Side-chain edits in a minibinder against Bacillota Hsp90

The binder covers a patch of helices and loops where acidic side chains lie beside aromatic, aliphatic and cysteine residues. This surface belongs to the molecular chaperone Hsp90 from Bacillota, and the sequence used may be a single domain of it. Every structure and binding outcome here is computed, and none comes from measurement.

Target sequence: MNKEILNEVVEFTHELLKTPTCCQELKDVANEWLNAIGSENEKVMTEKYVAELKEDIMPIENLIAFADSKAGQDYFGEKTAKDIVVHSKEIQAQGAQYCDCPACAIVEKILKKCGEIK

Starting binder, 81 residues: QQQQQQQQLNEEELEKLAQEFKKIIEYYASNGKPPPYETARKLKKEYRAVKKKGLKNEILKKFEKLYNKMKIMSQFRDYKQ

Here is the predicted structure of the unmutated complex.
Amino acid sequence: MNKEILNEVVEFTHELLKTPTCCQELKDVANEWLNAIGSENEKVMTEKYVAELKEDIMPIENLIAFADSKAGQDYFGEKTAKDIVVHSKEIQAQGAQYCDCPACAIVEKILKKCGEIK
Amino acid sequence: QQQQQQQQLNEEELEKLAQEFKKIIEYYASNGKPPPYETARKLKKEYRAVKKKGLKNEILKKFEKLYNKMKIMSQFRDYKQ
């Protein structure tokens, strides 16, 4: 990872850490990665961080499938679940591959900058 | 490289684990509550352990679907009515 890309990913990572919807496991891995920059462990921790980001990001079709299911309707309530399906289908039609919630939006930016997704 | 590629896992034991995972997901979905942090962490660890076995079958796909439901509930804690 060149220095310009690294600096941008560091900036996005700090934004991710401030996001309330970011899970604690992702925050822990992100902090471990930040602490490893410039050390002999940087490459290994970068691979771990990318793997965690890929596991945590939400493909838009998975969100639609859950929100459109009985479990999703029970969890969100019928009105909210329908709103999620409508919104998610709208952004999917506009080219979105992932959920546009604050945490996923930042994760998507990081993965694109790393060259791990389109 | 020396990952233990154990393809001899008892499918019956994995199916039982998937059913336990499913019950947890259904409990929290039906109550409109995200899984507690400790519960979500345990389920994530269990999913990762199954994934590391290198199985490429319907049981792994079942765990992936369940894990994705847990992820969504954990990520969307405040979108309820």
């Amino acid at each position: 990872m060149n220095k310009e890309i690294l600096n941008e990913v560091v900036e996005f990572t700090h934004e991710l850490l401030k996001t309330p919807t970011c899970c604690q496991e992702l925050k822990d891995v992100a902090n471990e990665w930040l602490n490893a920059i410039g050390s002999e462990n940087e490459k290994v921790m970068t691979e771990k961080y990318v793997a965690e980001l890929k596991e945590d990001i939400m493909p838009i079709e998975n969100l639609i499938a859950f929100a459109d299911s009985k479990a999703g309707q029970d969890y969100f309530g019928e009105k909210t679940a329908k709103d999620i399906v409508v919104h998610s289908k709208e952004i999917q039609a506009q080219g979105a591959q992932y959920c546009d919630c604050p945490a996923c939006a930042i994760v998507e930016k990081i993965l694109k900058k790393c060259g791990e997704i389109k | 490289q020396q990952q233990q590629q154990q393809q001899q896992l008892n499918e019956e034991e994995l199916e039982k684990l998937a059913q336990e995972f499913k019950k947890i997901i259904e409990y929290y979905a039906s109550n409109g509550k995200p899984p507690p942090y400790e519960t979500a962490r345990k389920l994530k660890k269990e999913y990762r352990a199954v994934k590391k076995k290198g199985l490429k079958n319907e049981i792994l796909k079942k765990f992936e679907k369940l894990y994705n439901k847990m992820k969504i509930m954990s990520q969307f804690r405040d979108y309820k009515q």

Each mutant is built on the running best and compared with it. Edited residues always belong to the binder, and the residues they contact belong to the target.

The first mutant changes Tyr28 to His in helix 1 and Asn68 to Ser in helix 3. The original residues only graze the target's Tyr75 and Asn62, respectively. The pair likely disfavors complex formation in the model and is dropped. Ser68 packs on the target's Met58 and Asn62 and hydrogen bonds to the latter, while His28 makes no lasting contact. The binder's Phe76 loses its backbone hydrogen bond to the target's Tyr75, but the contacts give no clear cause.

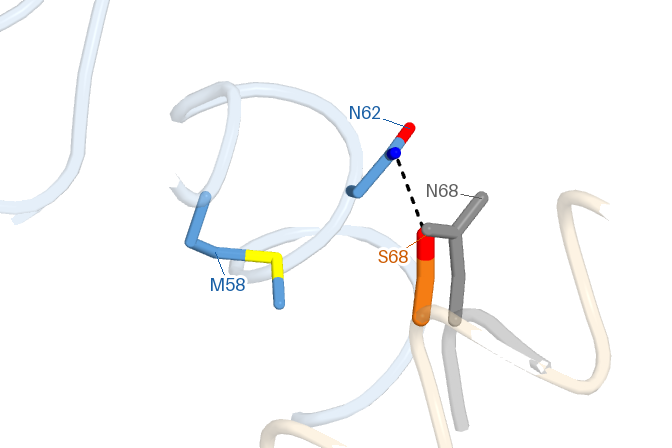
Asn68 to Ser near the target's Met58 and Asn62, with the old side chain gray, the new one orange and target residues blue. These views use one predicted model apiece and draw its polar contacts as dashes; the description keeps to bonds found in a majority of the models.

The next mutant combines Ala29 to Lys, Ser30 to Thr and Tyr67 to Ile. In helix 1, Ala29 rests on the target's Ala71 and shares a backbone hydrogen bond with Tyr75, while Ser30 brushes Asp74. In helix 3, Tyr67 lies against the target's Glu55. These edits yield a much looser predicted binder and are discarded. The complex cannot be modelled reliably, so new contacts are unknown, although a long lysine may not fit where alanine sits.

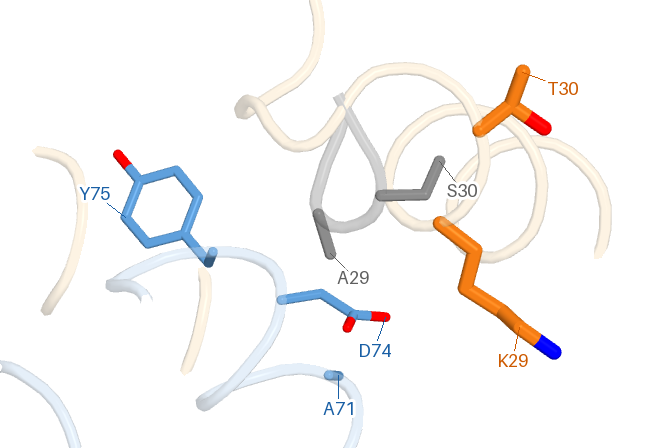
Ala29 to Lys and Ser30 to Thr, overlaid on the earlier design's pose, beside the target's Ala71, Asp74 and Tyr75.

Gln75 to Glu and Tyr79 to Leu both alter helix 3. Gln75 lightly touches the target's Thr21, Met58, Cys101 and Cys104, and Tyr79 packs on the target's Phe76. The takeaway is that predicted binding holds roughly steady, and the starting design is kept. Glu75 settles against the target's Met58 and Cys101, while Leu79 only skims its neighbors, so small gains and losses may cancel.

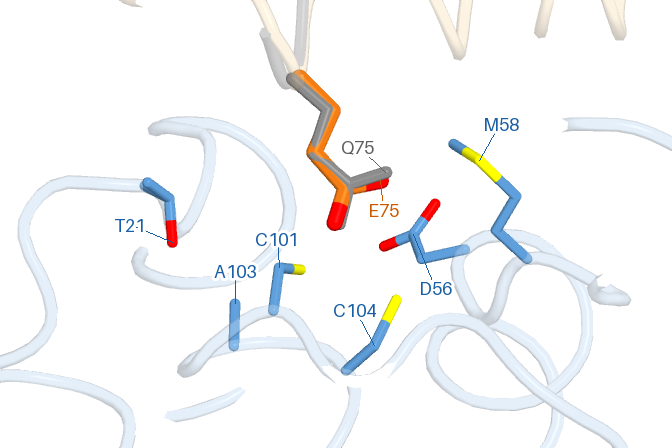
Gln75 to Glu among the target's Thr21, Met58, Cys101 and Cys104.

Another mutant carries Tyr28 to Trp, Ile72 to Ala and Gln75 to Glu. Residues 28 and 75 make only glancing contacts, whereas Ile72 in helix 3 nestles among the target's Met58, Leu63, Phe66 and Phe76. For predicted binding, the combination is very harmful, and it is rejected. Ala72 reaches only Phe66, Trp28 finds no steady partner, and Glu75 makes slight contact. Removing a branched hydrocarbon from this hydrophobic cluster is the likeliest cause.

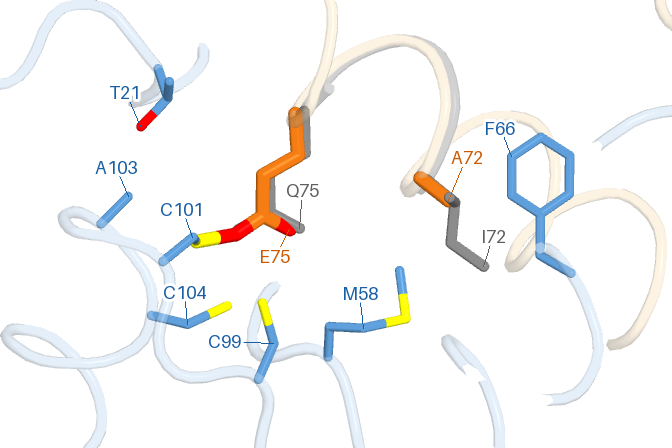
Ile72 to Ala and Gln75 to Glu near the target's Met58, Phe66, Cys101 and Cys104.

Tyr37 to Glu and Ala40 to Tyr in helix 2 accompany Ser74 to Ile in helix 3. None of the original residues contacts the target consistently. Taken together, the edits appear to favor binding in the prediction, and all are carried forward in a new running best. Glu37 grazes the target's Gln24, Tyr40 grazes Asp56, and Ile74 stays clear. The binder's Lys44 now packs on the target's Glu55, and Tyr67 hydrogen bonds to that residue's backbone. The benefit may be indirect and cannot be assigned to one edit.

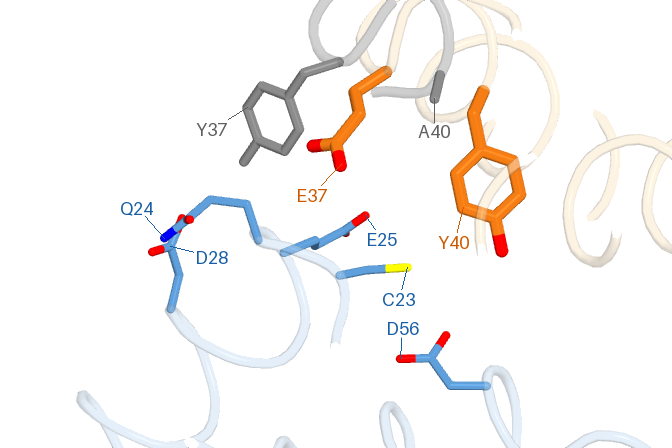
Tyr37 to Glu and Ala40 to Tyr near the target's Cys23, Gln24 and Asp56.

The following mutant makes Ala29 to His, Tyr40 to Phe and Lys44 to Ile. Ala29 sits against the target's Ala71 and Tyr75, Tyr40 brushes Asp56, and Lys44 in helix 2 forms salt bridges with Glu25, Glu52, Glu55 and Asp56. The set likely disfavors formation of the modelled complex and is not kept. His29 retains the backbone hydrogen bond, Phe40 packs on the target's Cys23, and Ile44 packs on Glu25. Isoleucine cannot offset the surrounding negative charge, which plausibly outweighs the added packing.

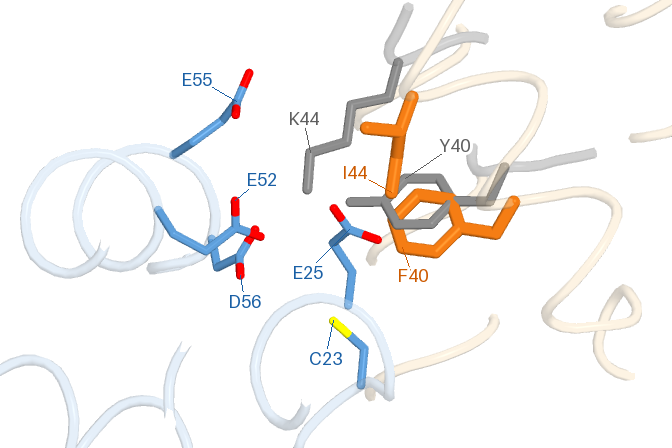
Lys44 to Ile and Tyr40 to Phe with the target's Cys23, Glu25, Glu52, Glu55 and Asp56.

Glu37 to Asp shortens a side chain that just reaches the target's Gln24, and Lys44 to Ala replaces the residue facing the acidic cluster. Applied to this binder, they yield a looser predicted complex, so the running best stands. Asp37 loses steady contact and Ala44 barely reaches the target's Glu25. The missing salt bridges are again a probable cause.

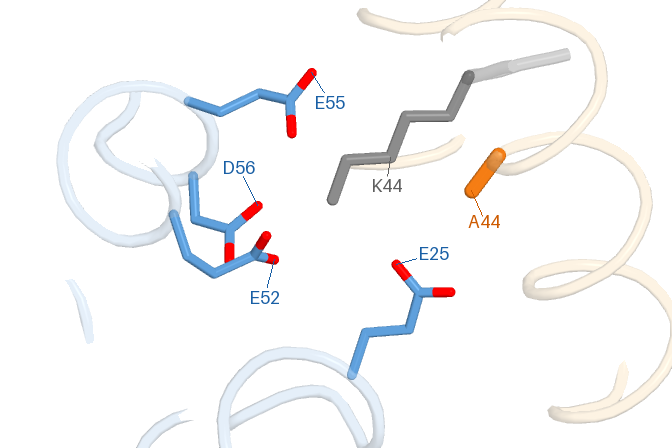
Lys44 to Ala facing the target's Glu25, Glu52, Glu55 and Asp56.

Ala29 to His is next joined by Arg41 to His in helix 2 and Lys71 to Tyr in helix 3. Ala29 lies on the target's Ala71, and Arg41 grazes Glu25. Lys71 hydrogen bonds to the backbone of the target's Glu55 and Ile57 and packs on Asp56 and Met58. Here predicted binding deteriorates sharply, and the mutant is set aside. His29 loses the backbone bond to the target's Tyr75, His41 hydrogen bonds to Glu25, and Tyr71 bonds to the Asp56 backbone instead of lysine's partners. Crowding at position 29 and reduced positive charge near an acidic surface may both contribute.

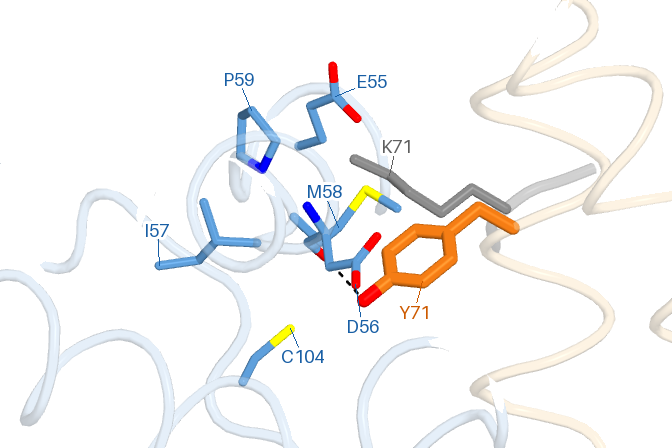
Lys71 to Tyr beside the target's Glu55, Asp56, Ile57 and Met58.

Lys44 to Leu is paired with Arg77 to Glu in helix 3. Lys44 bridges the target's acidic cluster, while Arg77 lightly touches Pro20 and Tyr75. For binding to the target, the pair is predicted to be harmful and is dropped. Leu44 merely brushes the target's Glu25 and Glu55, and Glu77 brushes Tyr75. Hydrophobic bulk seems a poor substitute for charge at position 44.

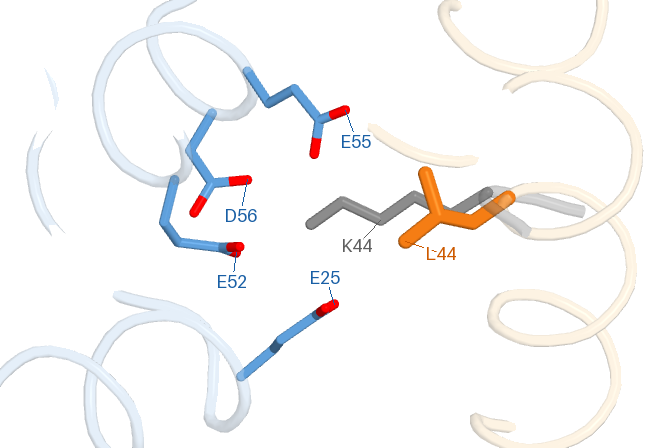
Lys44 to Leu near the target's Glu25, Glu52, Glu55 and Asp56.

A further mutant has Lys44 to Ala, Met73 to Ala and Tyr79 to Trp. Lys44 supplies salt bridges, Met73 in helix 3 packs on the target's Phe66 and Tyr75 and bonds to Tyr75 through the backbone, and Tyr79 lies on Phe76 and Ile84. As a group, the edits appear to disfavor binding strongly in the prediction and are discarded. No dependable binding geometry emerges. Losing charge pairing and hydrophobic packing together could explain this, though the tryptophan may also play a part.

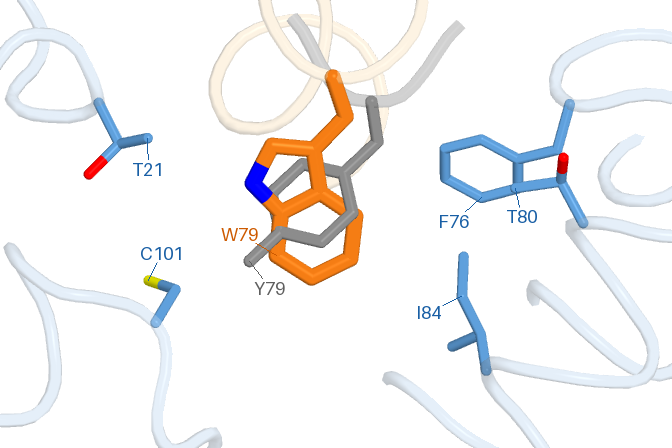
Tyr79 to Trp near the target's Phe76, Thr80 and Ile84.

Lys33 to Glu alters a loop residue that skims the target's Tyr75, and Asp78 to Thr alters a helix 3 residue that skims Pro20 and Thr21. The pair likely leaves complex formation about unaffected in the model and is not adopted. Glu33 and Thr78 touch the target just as faintly, which suggests that these peripheral sites tolerate changes in charge.

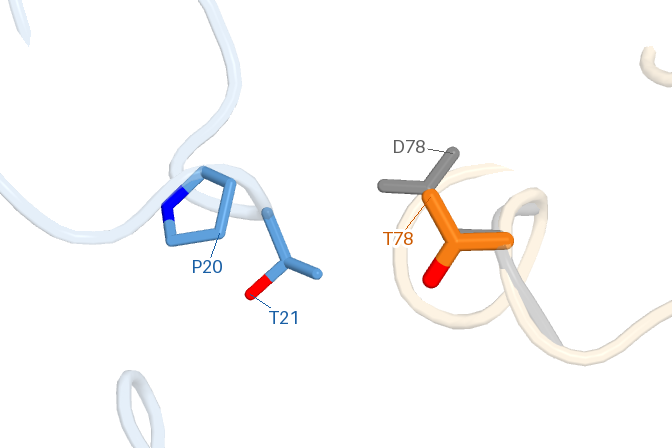
Asp78 to Thr beside the target's Pro20 and Thr21.

Arg41 to Tyr and Gln81 to Tyr, at the binder's C terminus, replace residues that barely reach the target's Glu25 and Thr80, respectively. They yield a binder predicted to be about equivalent to the running best, which is retained. Tyr41 packs on Glu25 and Tyr81 on the target's Phe76, but the binder's Tyr79 loses its own hold on that ring. One aromatic contact may simply replace another.

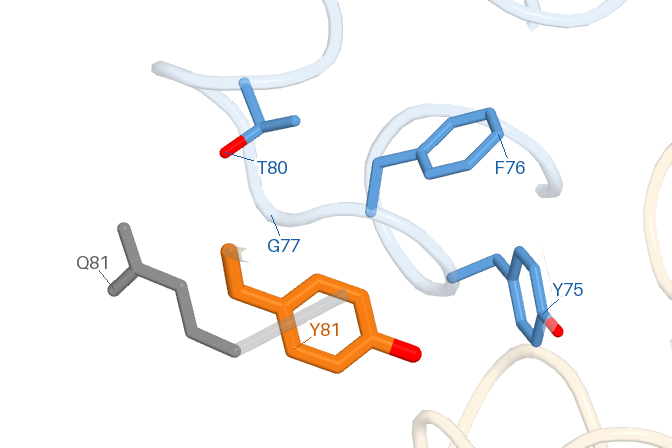
Gln81 to Tyr near the target's Tyr75, Phe76 and Thr80.

Ala29 to Tyr comes with Gly32 to Ile in the adjoining loop. Ala29 packs on the target's Ala71 and bonds to the Tyr75 backbone, while Gly32 grazes Asp74 and Tyr75. The upshot is that predicted binding deteriorates greatly, and neither edit is kept. Tyr29 still meets Ala71 but loses the hydrogen bond, and Ile32 adds no firm contact. The extra bulk probably hinders close approach of the backbones.

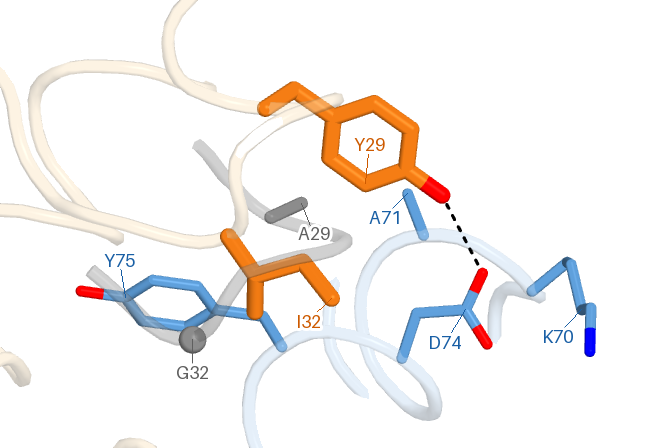
Ala29 to Tyr and Gly32 to Ile beside the target's Ala71, Asp74 and Tyr75.

Glu37 to Ser and Lys44 to Glu change the residues that brush the target's Gln24 and pair with its acidic cluster, respectively. For expected binding, the edits are harmful, and they are rejected. Ser37 has no steady contact, and Glu44 brings negative charge close to the target's Glu52 and Asp56. The binder's Arg48 also loses its salt bridge to Glu55. Repulsion in place of attraction is the likely reason.

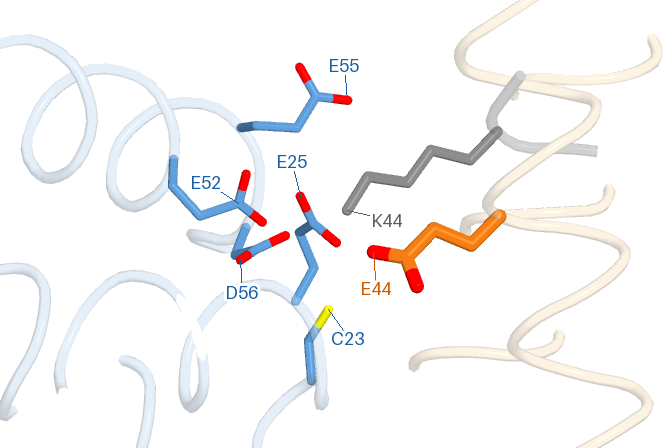
Lys44 to Glu facing the target's Glu25, Glu52, Glu55 and Asp56.

Gln75 to Leu is combined with Tyr79 to Leu. In the running best, Gln75 hydrogen bonds to the backbone of the target's Asp56, and Tyr79 packs on Phe76 and Ile84. Taken as a pair, the edits appear to favor binding in the prediction, and this mutant becomes the running best. Leu75 packs on the target's Cys101 and Cys104, and Leu79 stays on Phe76. The binder's Glu37 now packs on the target's Cys23 and Gln24 and bonds to the Gln24 backbone. A nonpolar side chain plausibly suits the cysteine sulfurs, although neither leucine is tested alone.

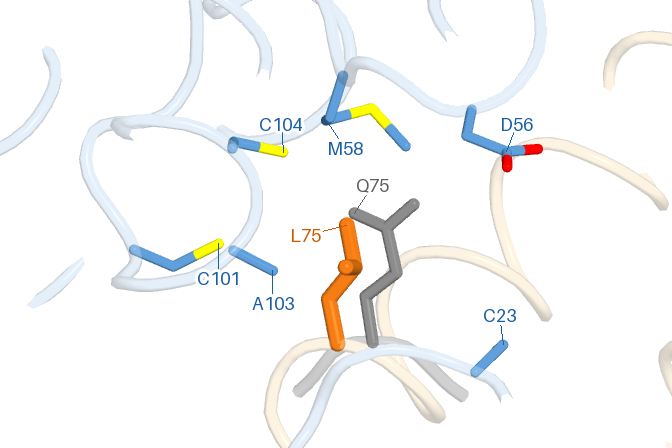
Gln75 to Leu among the target's Asp56, Met58, Cys101 and Cys104.

The next mutant carries Ala29 to Ser, Tyr40 to Phe and Arg77 to Thr. Ala29 rests on the target's Ala71, Tyr40 now packs on Cys23, and Arg77 now lies on Thr21 and bonds to its backbone. The set likely disfavors complex formation in the model and is dropped. Ser29 keeps the backbone bond to the target's Tyr75 but loses the Ala71 packing, Phe40 loses steady contact, and Thr77 only brushes Tyr75. Several small losses probably add up.

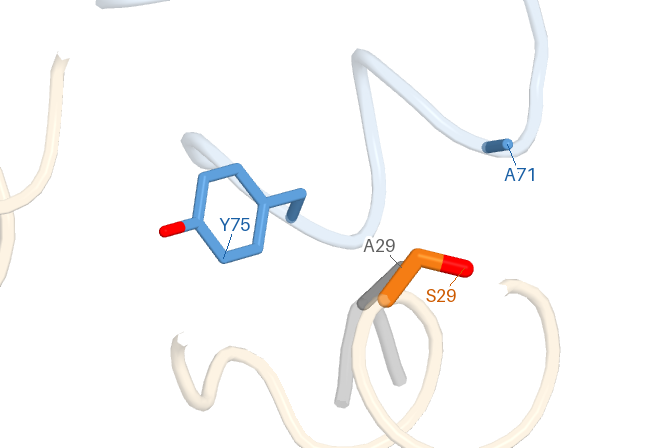
Ala29 to Ser beside the target's Ala71 and Tyr75.

Pro34 to Leu changes a loop residue that grazes the target's Tyr75, and Tyr67 to Lys changes one that packs on Glu55 and bonds to its backbone. Applied to this binder, they yield predicted binding about equal to that of the running best, which stays in place. Both new residues reproduce the old contacts. The binder's Lys71 loses its bonds to the target's Glu55 and Ile57, perhaps offset by new contacts from binder residues 68, 79 and 81.

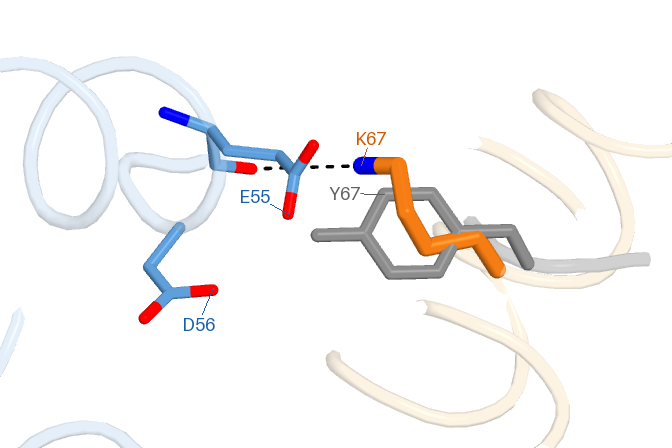
Tyr67 to Lys next to the target's Glu55 and Asp56.

The best design overall carries Tyr37 to Glu, Ala40 to Tyr, Ser74 to Ile, Gln75 to Leu and Tyr79 to Leu. Its predicted binding is far better than that of the starting design, and its interface is modelled with confidence.

Final binder: QQQQQQQQLNEEELEKLAQEFKKIIEYYASNGKPPPEETYRKLKKEYRAVKKKGLKNEILKKFEKLYNKMKIMILFRDLKQ

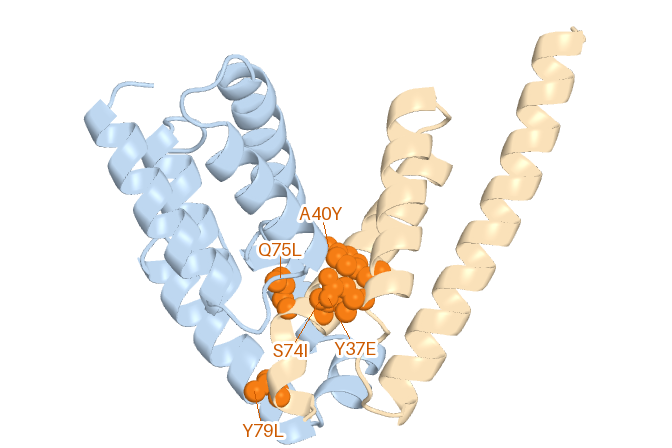
The whole final complex, with the target pale blue, the binder pale orange and side chains that differ from the start shown as orange spheres.

The predictions favor a binder that combines hydrophobic packing with positive charge, although every mutant carries several edits and individual roles remain inferences. On helix 3, they favor sizeable nonpolar side chains at Ile72, Met73 and Phe76, covering the target's Met58, Leu63, Phe66, Tyr75 and Phe76, with Leu75 against Cys101 and Cys104. The target's acidic Glu25, Glu52, Glu55 and Asp56 are best met by the binder's Lys44 and Arg48, with Lys71 bonding to the backbone nearby. Position 29 appears to need small, nonpolar alanine, and the binder's Glu37, Tyr40 and Arg77 extend the contact to target residues 21 to 24. Binder positions 33, 34, 41, 78 and 81 look tolerant, and position 67 accepts tyrosine or lysine. The predictions argue against neutral or acidic residues at 44, larger or polar residues at 29, and trimming 72 or 73 to alanine.